Client: The target is Spo0E like sporulation regulatory protein: MSSLSIVNKTQEIYPSSLEKIEKKRKQLFHTAKTYGIYAPETLRCSRELDLLIVEFQEKCLSVQIDS

The starting nanobody, numbered sequentially along its chain, is: QVQLVESGGGSVQAGGSLRLSCAASGVTFSIEIMGWFRQAPGKQREFVAAILTRLDMPYYADSVKGRFTITRDNAKNTMYLQMDSLKPEDTAVYYCNAVRLTPSGEPYQYWGQGTQVTVSS

Structure prediction before any mutation:
């Protein structure tokens, strides 16, 4: 598969994962602005985003392995 | 054990530039924030710049905005501070800082040993 084809396939399969990541990124930006980047709320939000990104990356690797 | 190693400090004349680097080694988990603090003689340590690693977005103290640029190489857990238009007031020991969460959610900070930056008139 081409790089473009792989990207399109993952977007079709995992659209909720991308939406969750984008929503969490916006939340992290707002939280950092409101409470400061070192605040517990910001650190927790940052960790939640990291977990979503890892989950998405693992799904993408699974698609590549199956091809 | 996480270790932070700073490099790139030195002496320059006012208006000059320096580029600081901070390499994080021993990291097997996410670092949430990487940043720079500085301490001039007789003063308290102050915030300079930081990146929330997952946004890859920089934050700056007002005193350095427009002159300093913080960037990060995510693949290497290495952070850079490009310091342009340096002033004598920027003379300080610069410390690399990293913040992570333990598995239980507790924040934990790591500090480098510092690198001297001297800006002469």
């Amino acid at each position: 598969m081409s790089s473009l084809s792989i990207v399109n396939k993952t977007q079709e399969i995992y659209p909720s994962s991308l939406e969750k990541i984008e929503k969490k990124r916006k939340q992290l930006f707002h939280t950092a602005k409101t409470y400061g980047i070192y605040a517990p709320e910001t650190l927790r939000c940052s960790r939640e985003l990291d977990l979503l990104i890892v989950e998405f990356q693992e799904k993408c690797l699974s698609v590549q392995i199956d091809s | 054990q996480v270790q932070l190693v700073e490099s790139g400090g030195g002496s320059v004349q006012a208006g000059g530039s320096l580029r600081l680097s901070c390499a994080a080694s021993g990291v097997t988990f996410s670092i949430e924030i990487m940043g720079w603090f500085r301490q001039a003689p007789g003063k308290q340590r102050e915030f300079v710049a930081a990146i929330l690693t997952r946004l890859d977005m920089p934050y700056y103290a007002d005193s350095v905005k427009g002159r300093f640029t913080i960037t990060r190489d995510n693949a290497k857990n290495t952070m850079y501070l490009q310091m342009d238009s340096l002033k004598p007031e920027d003379t300080a020991v610069y410390y690399c800082n990293a913040v992570r969460l333990t598995p239980s959610g507790e924040p934990y900070q790591y500090w480098g040993q510092g690198t001297q930056v001297t800006v002469s008139s």

Consultant: All structures and binding outcomes here are computed, and none has been measured.

Client: What happens with Ile33Val in CDR1, Leu55Ile and Met57Glu in CDR2, and Thr102Gly in CDR3?

Consultant: This mutant underperforms the starting nanobody in silico. Neither has a reliable placement on the target, so contacts cannot explain the difference. The starting sequence remains the working design.

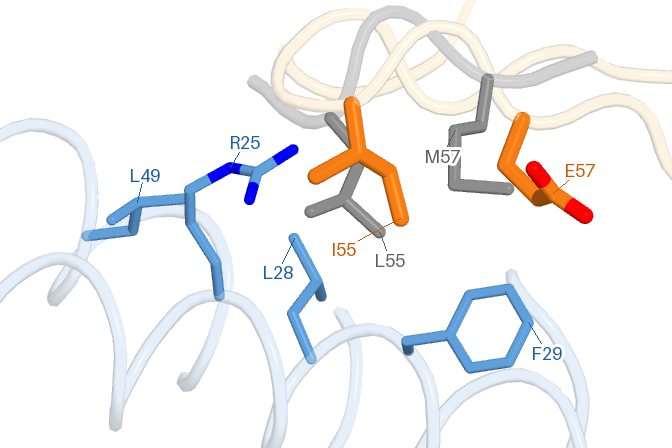
Leu55Ile and Met57Glu near target Arg25, Leu28 and Phe29, with old side chains gray, new ones orange and target residues blue. Each close-up shows one of several predicted models, with close polar atoms joined by dashes; the description keeps to bonds found in a majority of the models.

Client: And Arg54Gln, in CDR2?

Consultant: Predicted affinity rises sharply, and this becomes the working design. A definite binding arrangement emerges, with Gln54 lying against the target's Ser46, Leu49 and Asp50, hydrogen bonding to Asp50 and making a backbone hydrogen bond with Arg25. Arginine might seem a natural partner for Asp50, but the shorter, neutral glutamine probably fits better on a surface that also carries Arg25 and Arg47.

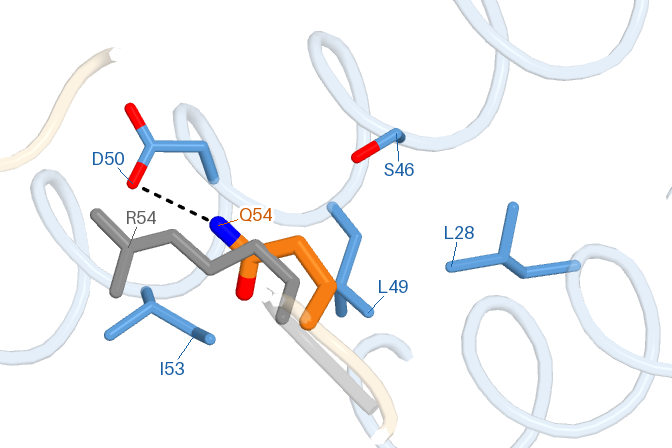
Arg54Gln beside target Ser46, Leu49 and Asp50.

Client: What about Phe29Tyr in CDR1, with Leu55Met, Tyr59Ile and Thr102Asn?

Consultant: Computed binding goes down steeply, and the mutant cannot be placed reliably. In the working design, Leu55 nestles against the target's Arg25, Leu28 and Phe29, Tyr59 rests on target Ile37, and Thr102 has a backbone hydrogen bond with target Arg47. The nanobody's own Phe29 makes no lasting contact. Several supports change together, so no one mutation can be blamed.

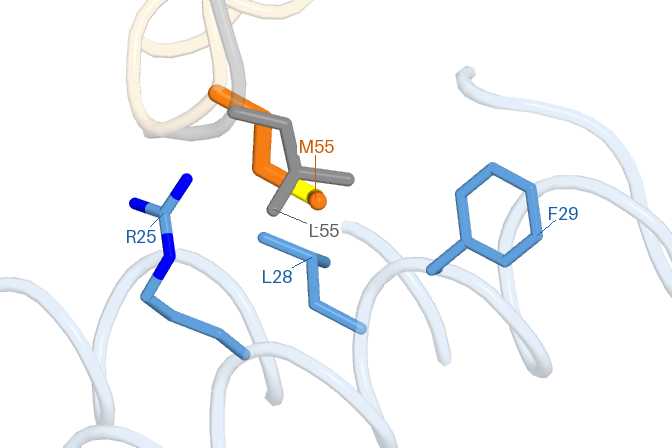
Leu55Met beside target Arg25, Leu28 and Phe29.

Client: How do Ser30Gln in CDR1 and Leu101Asp in CDR3 fare?

Consultant: The modelled interface deteriorates. Position 30 only grazes the target either way. Leu101 lies against the target's Leu43 and Arg47, whereas Asp101 keeps only Leu43 and forms no salt bridge. The Thr102 hydrogen bond also goes, and the nanobody's Glu32 approaches the like-charged target Asp50. Position 101 may need a nonpolar surface more than a complementary charge, though this pair cannot settle that.

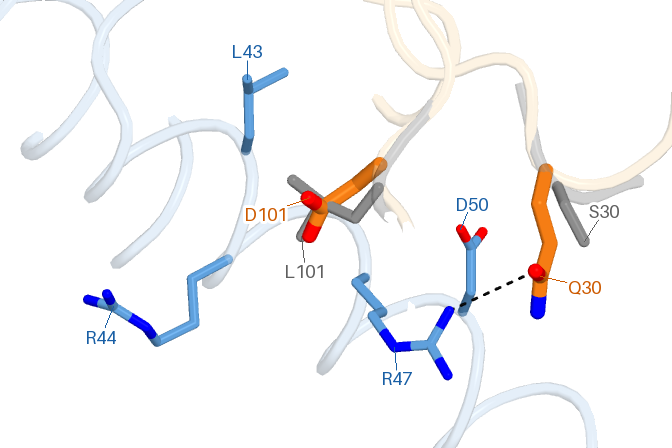
Leu101Asp and Ser30Gln near target Leu43, Arg47 and Asp50.

Client: Suppose Tyr59Leu is paired with Asn97Phe, at the base of CDR3.

Consultant: That mutant is far less likely to bind, by the model, and has no dependable position on the target. It gives up the ring that covers target Ile37 and adds bulk where Asn97 just brushes target Tyr38. Either could be responsible.

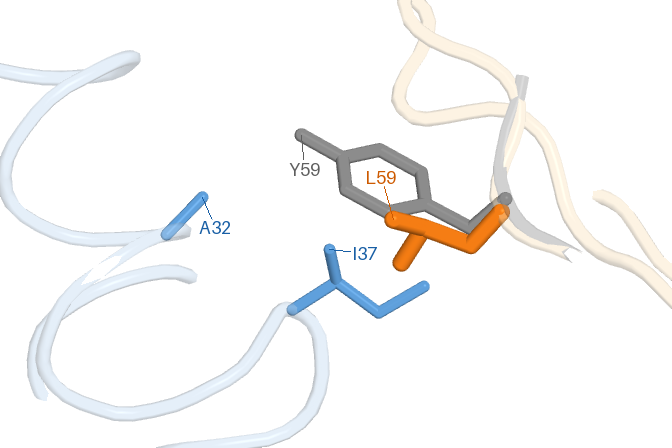
Tyr59Leu laid onto the earlier design's pose, near target Ala32 and Ile37.

Client: What do Leu52Gly, Gln54Arg and Met57Arg in CDR2 do, together with Leu101Phe?

Consultant: Predicted affinity falls heavily, leaving no trustworthy pose. Glycine removes the side chain that meets the target's Leu28 and Thr42, and Arg54 replaces the hydrogen-bonding glutamine. A charge supplants Met57 against target Phe29, while position 101 grows bulkier beside target Leu43 and Arg47. Their separate costs are unknown.

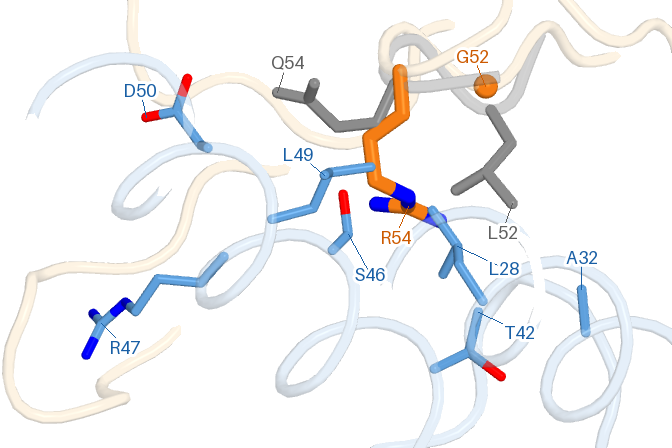
Gln54Arg and Leu52Gly laid onto the earlier design's pose, near target Leu28, Thr42, Ser46 and Asp50.

Client: What does Leu55Ile do alone?

Consultant: It underperforms in silico. Isoleucine touches the same target residues as leucine, Arg25, Leu28 and Phe29, but its neighbors shift. Leu52, Met57 and Tyr59 gain contacts with target Ile37, Lys33 and Ala32 respectively, while Gln54 leaves target Ser46 and Pro107 leaves target Leu43. Branching nearer the backbone may reseat the loop, although this exchange does not clearly explain the decline.

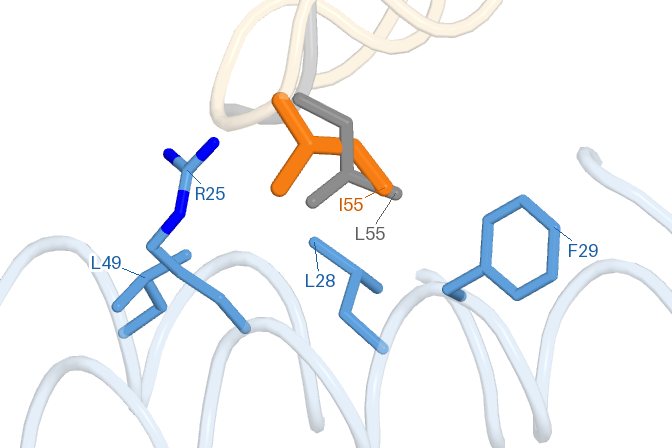
Leu55Ile against target Arg25, Leu28 and Phe29.

Client: And Ile33His with Leu52Tyr?

Consultant: The modelled interface deteriorates badly, with no convincing arrangement left. Ile33 normally sits among the target's Ile37, Tyr38 and Leu43, and Leu52 against its Leu28 and Thr42. Both mutations put larger, more polar rings into this mostly hydrophobic area, so crowding or poorly satisfied polar groups are plausible causes.

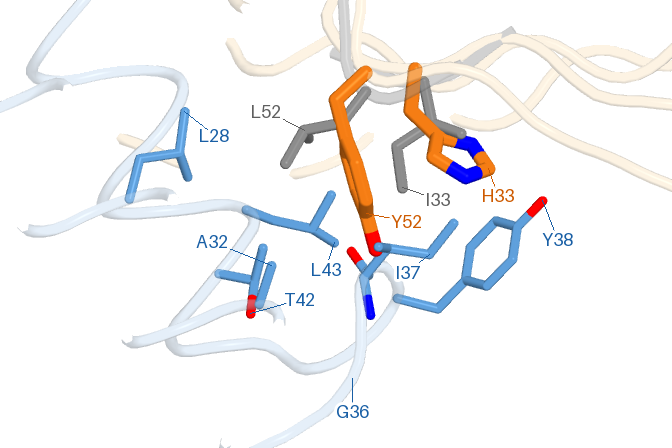
Leu52Tyr and Ile33His laid onto the earlier design's pose, near target Leu28, Ile37, Tyr38 and Leu43.

Client: How does Val99Leu in CDR3 compare?

Consultant: Computed binding goes down. Leucine keeps valine's contacts with the target's Tyr38 and Leu43. However, the nanobody's Glu32 loses its packing against target Leu43 and Ser46 and nears Asp50, and Gln54 also slips off Ser46. The longer side chain seems to disturb its neighbors without finding new partners.

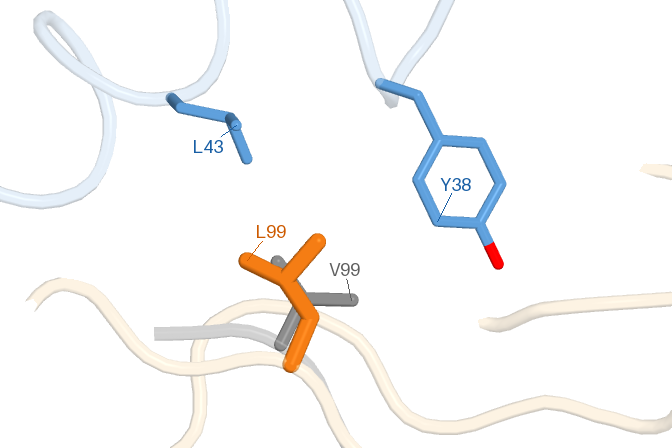
Val99Leu beside target Tyr38 and Leu43.

Client: What about Ile33Phe and Leu55Tyr, with Leu101Pro and Gly105His in CDR3?

Consultant: By the model, this mutant is much less likely to bind, and its placement is uncertain. Aromatic rings replace aliphatic side chains in the patches around target Tyr38 and Leu28. Proline constrains the backbone beside target Leu43, and histidine adds bulk where Gly105 skims target Arg47. Any of these could spoil the fit.

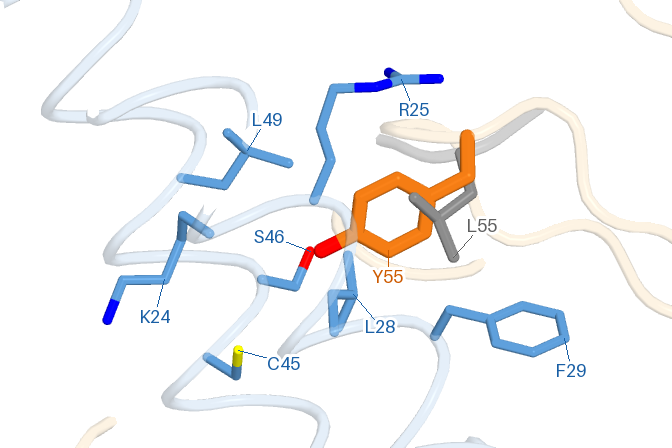
Leu55Tyr laid onto the earlier design's pose, near target Arg25, Leu28 and Phe29.

Client: And Thr102Gly by itself?

Consultant: Predicted affinity falls. The backbone hydrogen bond with target Arg47 survives, as it needs no threonine side chain, but the nanobody's Pro107 comes away from target Leu43. Glycine may loosen CDR3 in this setting.

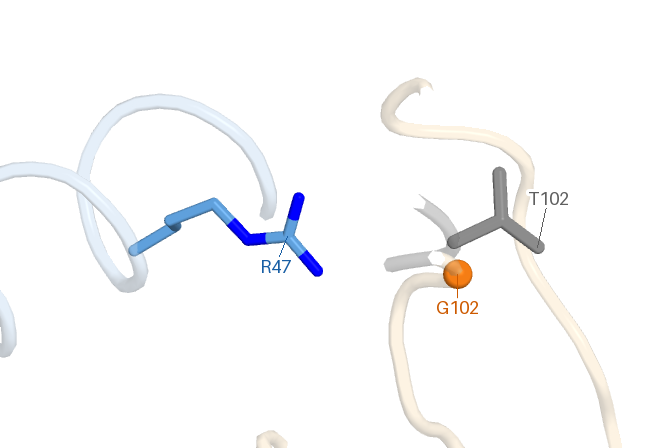
Thr102Gly beside target Arg47.

Client: What comes of Gln54Arg with Leu101Ile?

Consultant: The mutant underperforms severely in silico and finds no reliable pose. It gives up the glutamine that bonds to target Asp50 and reshapes the side chain against target Leu43 and Arg47. Arg54 is the likelier culprit, since replacing it alone first gave the nanobody a definite placement, but Ile101 may contribute.

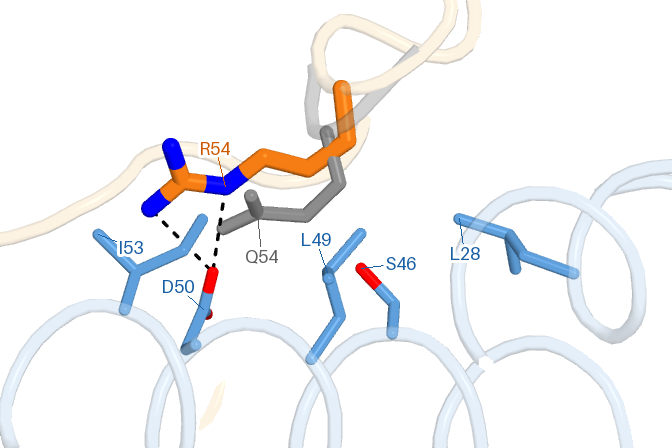
Gln54Arg near target Ser46, Leu49 and Asp50.

Client: How about Ser30Lys with Leu101Val?

Consultant: The modelled interface improves, and both mutations enter the working design. Lys30 rests against target Asp50, which serine hardly reached, and Val101 retains the contacts with target Leu43 and Arg47. There are costs: Gln54 loses its Arg25 bond and Ser46 packing, and the nanobody's Glu32 moves off Leu43 and close to Asp50. Lysine's positive charge may offset that repulsion, but neither mutation is examined alone.

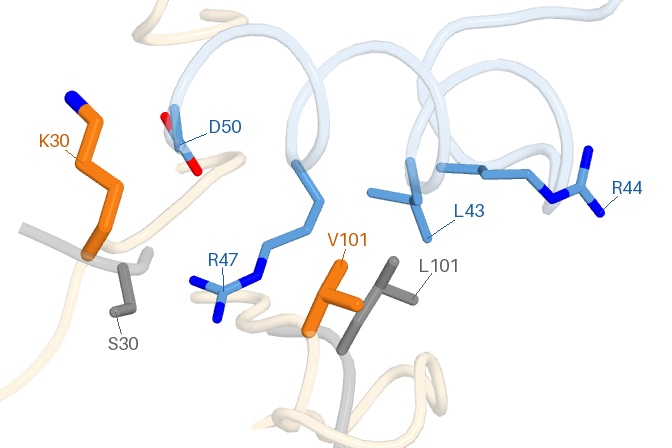
Leu101Val and Ser30Lys near target Leu43, Arg47 and Asp50.

Client: From there, what do Ala50Ser and Leu55Phe in CDR2 do, with Val101Met and Pro107Gln in CDR3?

Consultant: Computed binding drops a long way, and no credible pose remains. Serine adds polarity where Ala50 meets target Tyr38, and larger side chains arrive at 55 and 101, facing target Leu28 and Leu43 respectively. Pro107 has only a glancing contact with Leu43, though it may stiffen CDR3. These effects cannot be separated.

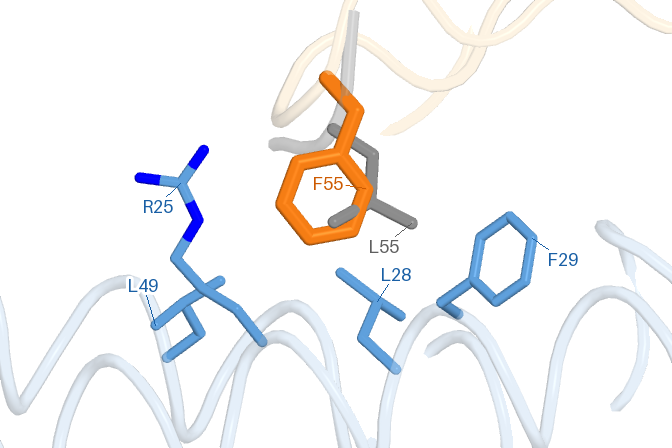
Leu55Phe near target Arg25, Leu28 and Phe29.

Client: And Leu52Ile, Leu55Phe, Tyr59Ser and Pro107Leu?

Consultant: Predicted affinity plunges, again without a dependable placement. Both leucines touching target Leu28 change shape, the ring over target Ile37 disappears, and CDR3 loses a proline. Every mutant with an aromatic residue at 55 has fared poorly, which suggests limited room, but each carries other mutations too.

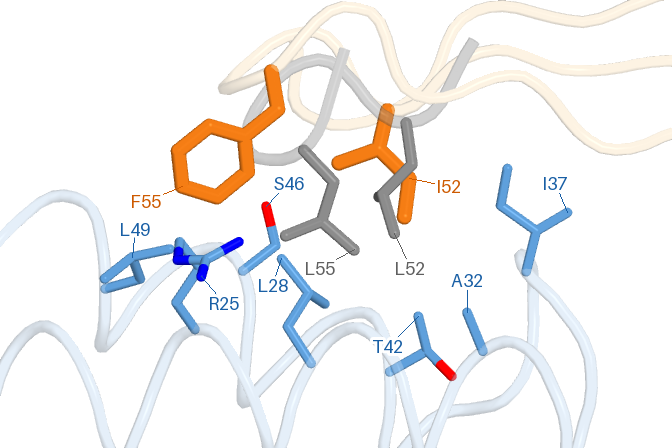
Leu52Ile and Leu55Phe near target Arg25, Leu28 and Ile37.

Client: What does Leu55Ile do now that Lys30 and Val101 are present?

Consultant: It makes the nanobody less likely to bind, by the model. Ile55 holds the same target Arg25, Leu28 and Phe29, while Leu52 reaches target Ile37 and Gln54 regains its backbone bond with Arg25. These gains leave the decline unexplained.

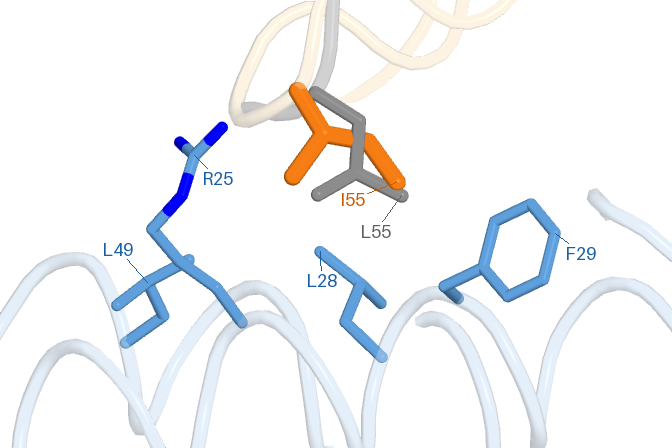
Leu55Ile beside target Arg25, Leu28 and Phe29.

Client: What about Glu32Tyr, in CDR1?

Consultant: Computed binding goes down. Glu32 hydrogen bonds to target Ser46 but sits near the negative Asp50. Tyrosine removes that repulsion, lies across the target's Ser46, Arg47 and Asp50, and bonds to Asp50. Meanwhile Gln54 trades its own Asp50 bond for bonds to Ser46. The large ring may be competing with Gln54, so removing the charge is not enough here.

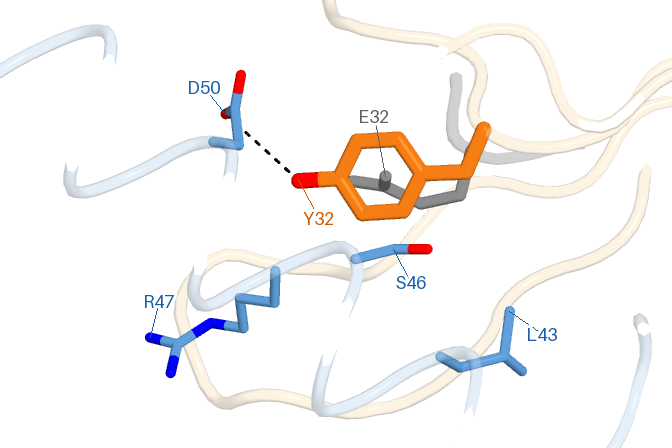
Glu32Tyr beside target Ser46, Arg47 and Asp50.

Client: And Glu32Asn with Leu55Ile, Met57Glu and Thr102Gly?

Consultant: This mutant outperforms the working design in silico, and all four mutations are kept. Asn32 hydrogen bonds to the target's Ser46 and Asp50 without the charge conflict, and Gln54 adds bonds to Ser46 while keeping Asp50. Ile55 and Glu57 preserve their predecessors' packing around target Phe29, and Gly102 grazes target Arg47, where threonine had no lasting contact left. Leu52 gains target Ile37, while Ile33 and Val99 lose target Leu43.

The small, neutral Asn32 is an appealing explanation, since Leu55Ile and Thr102Gly each lowered predicted affinity alone. Still, the result belongs to the combination.

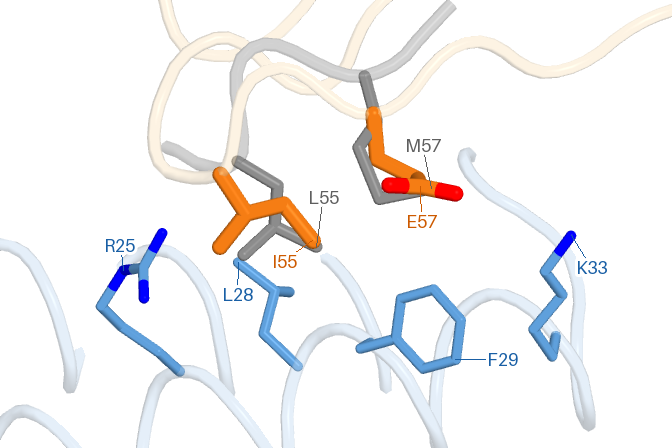
Leu55Ile and Met57Glu near target Arg25, Leu28, Phe29 and Lys33.

Client: Which design comes out best overall?

Consultant: This last one, carrying Ser30Lys, Glu32Asn, Arg54Gln, Leu55Ile, Met57Glu, Leu101Val and Thr102Gly. Its predicted affinity is far above that of the starting nanobody, though confidence in the interface is only moderate.

Its sequence is: QVQLVESGGGSVQAGGSLRLSCAASGVTFKINIMGWFRQAPGKQREFVAAILTQIDEPYYADSVKGRFTITRDNAKNTMYLQMDSLKPEDTAVYYCNAVRVGPSGEPYQYWGQGTQVTVSS

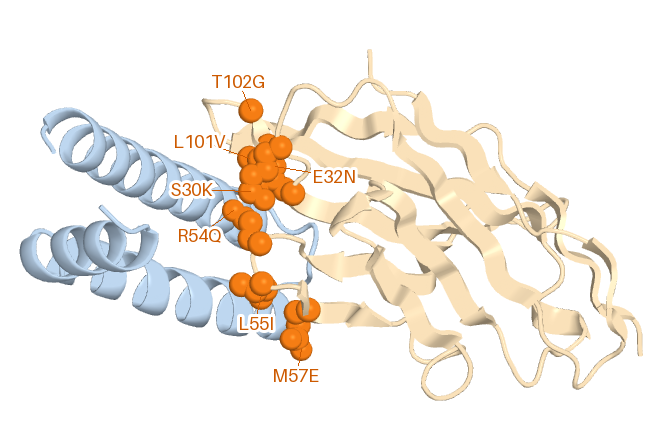
The final complex, with the target pale blue, the nanobody pale orange and side chains that differ from the start as orange spheres.

Client: So what does this target want from a binder?

Consultant: The predictions favor neutral amides at nanobody positions 54 and 32, hydrogen bonding to the target's Ser46 and Asp50. Gln54 has the clearest support.

Around them, they favor moderately sized hydrophobic side chains. Leu52 and leucine or isoleucine at 55 cover target Leu28, with position 55 also reaching Arg25 and Phe29. Ile33, Val99 and framework Phe37 and Phe47 surround target Tyr38, and Tyr59 covers target Ala32, Lys33 and Ile37. In CDR3, Val101 and Pro107 meet target Leu43, while Pro103 makes a backbone hydrogen bond with target Arg47.

They disfavor arginine at 54, tyrosine at 32 and leucine at 99. From combined mutations only, they also caution against rings at 33, 52 or 55, aspartate at 101 and replacing Tyr59. Overall, the predicted preference is for compact side chains that fit without displacing their neighbors.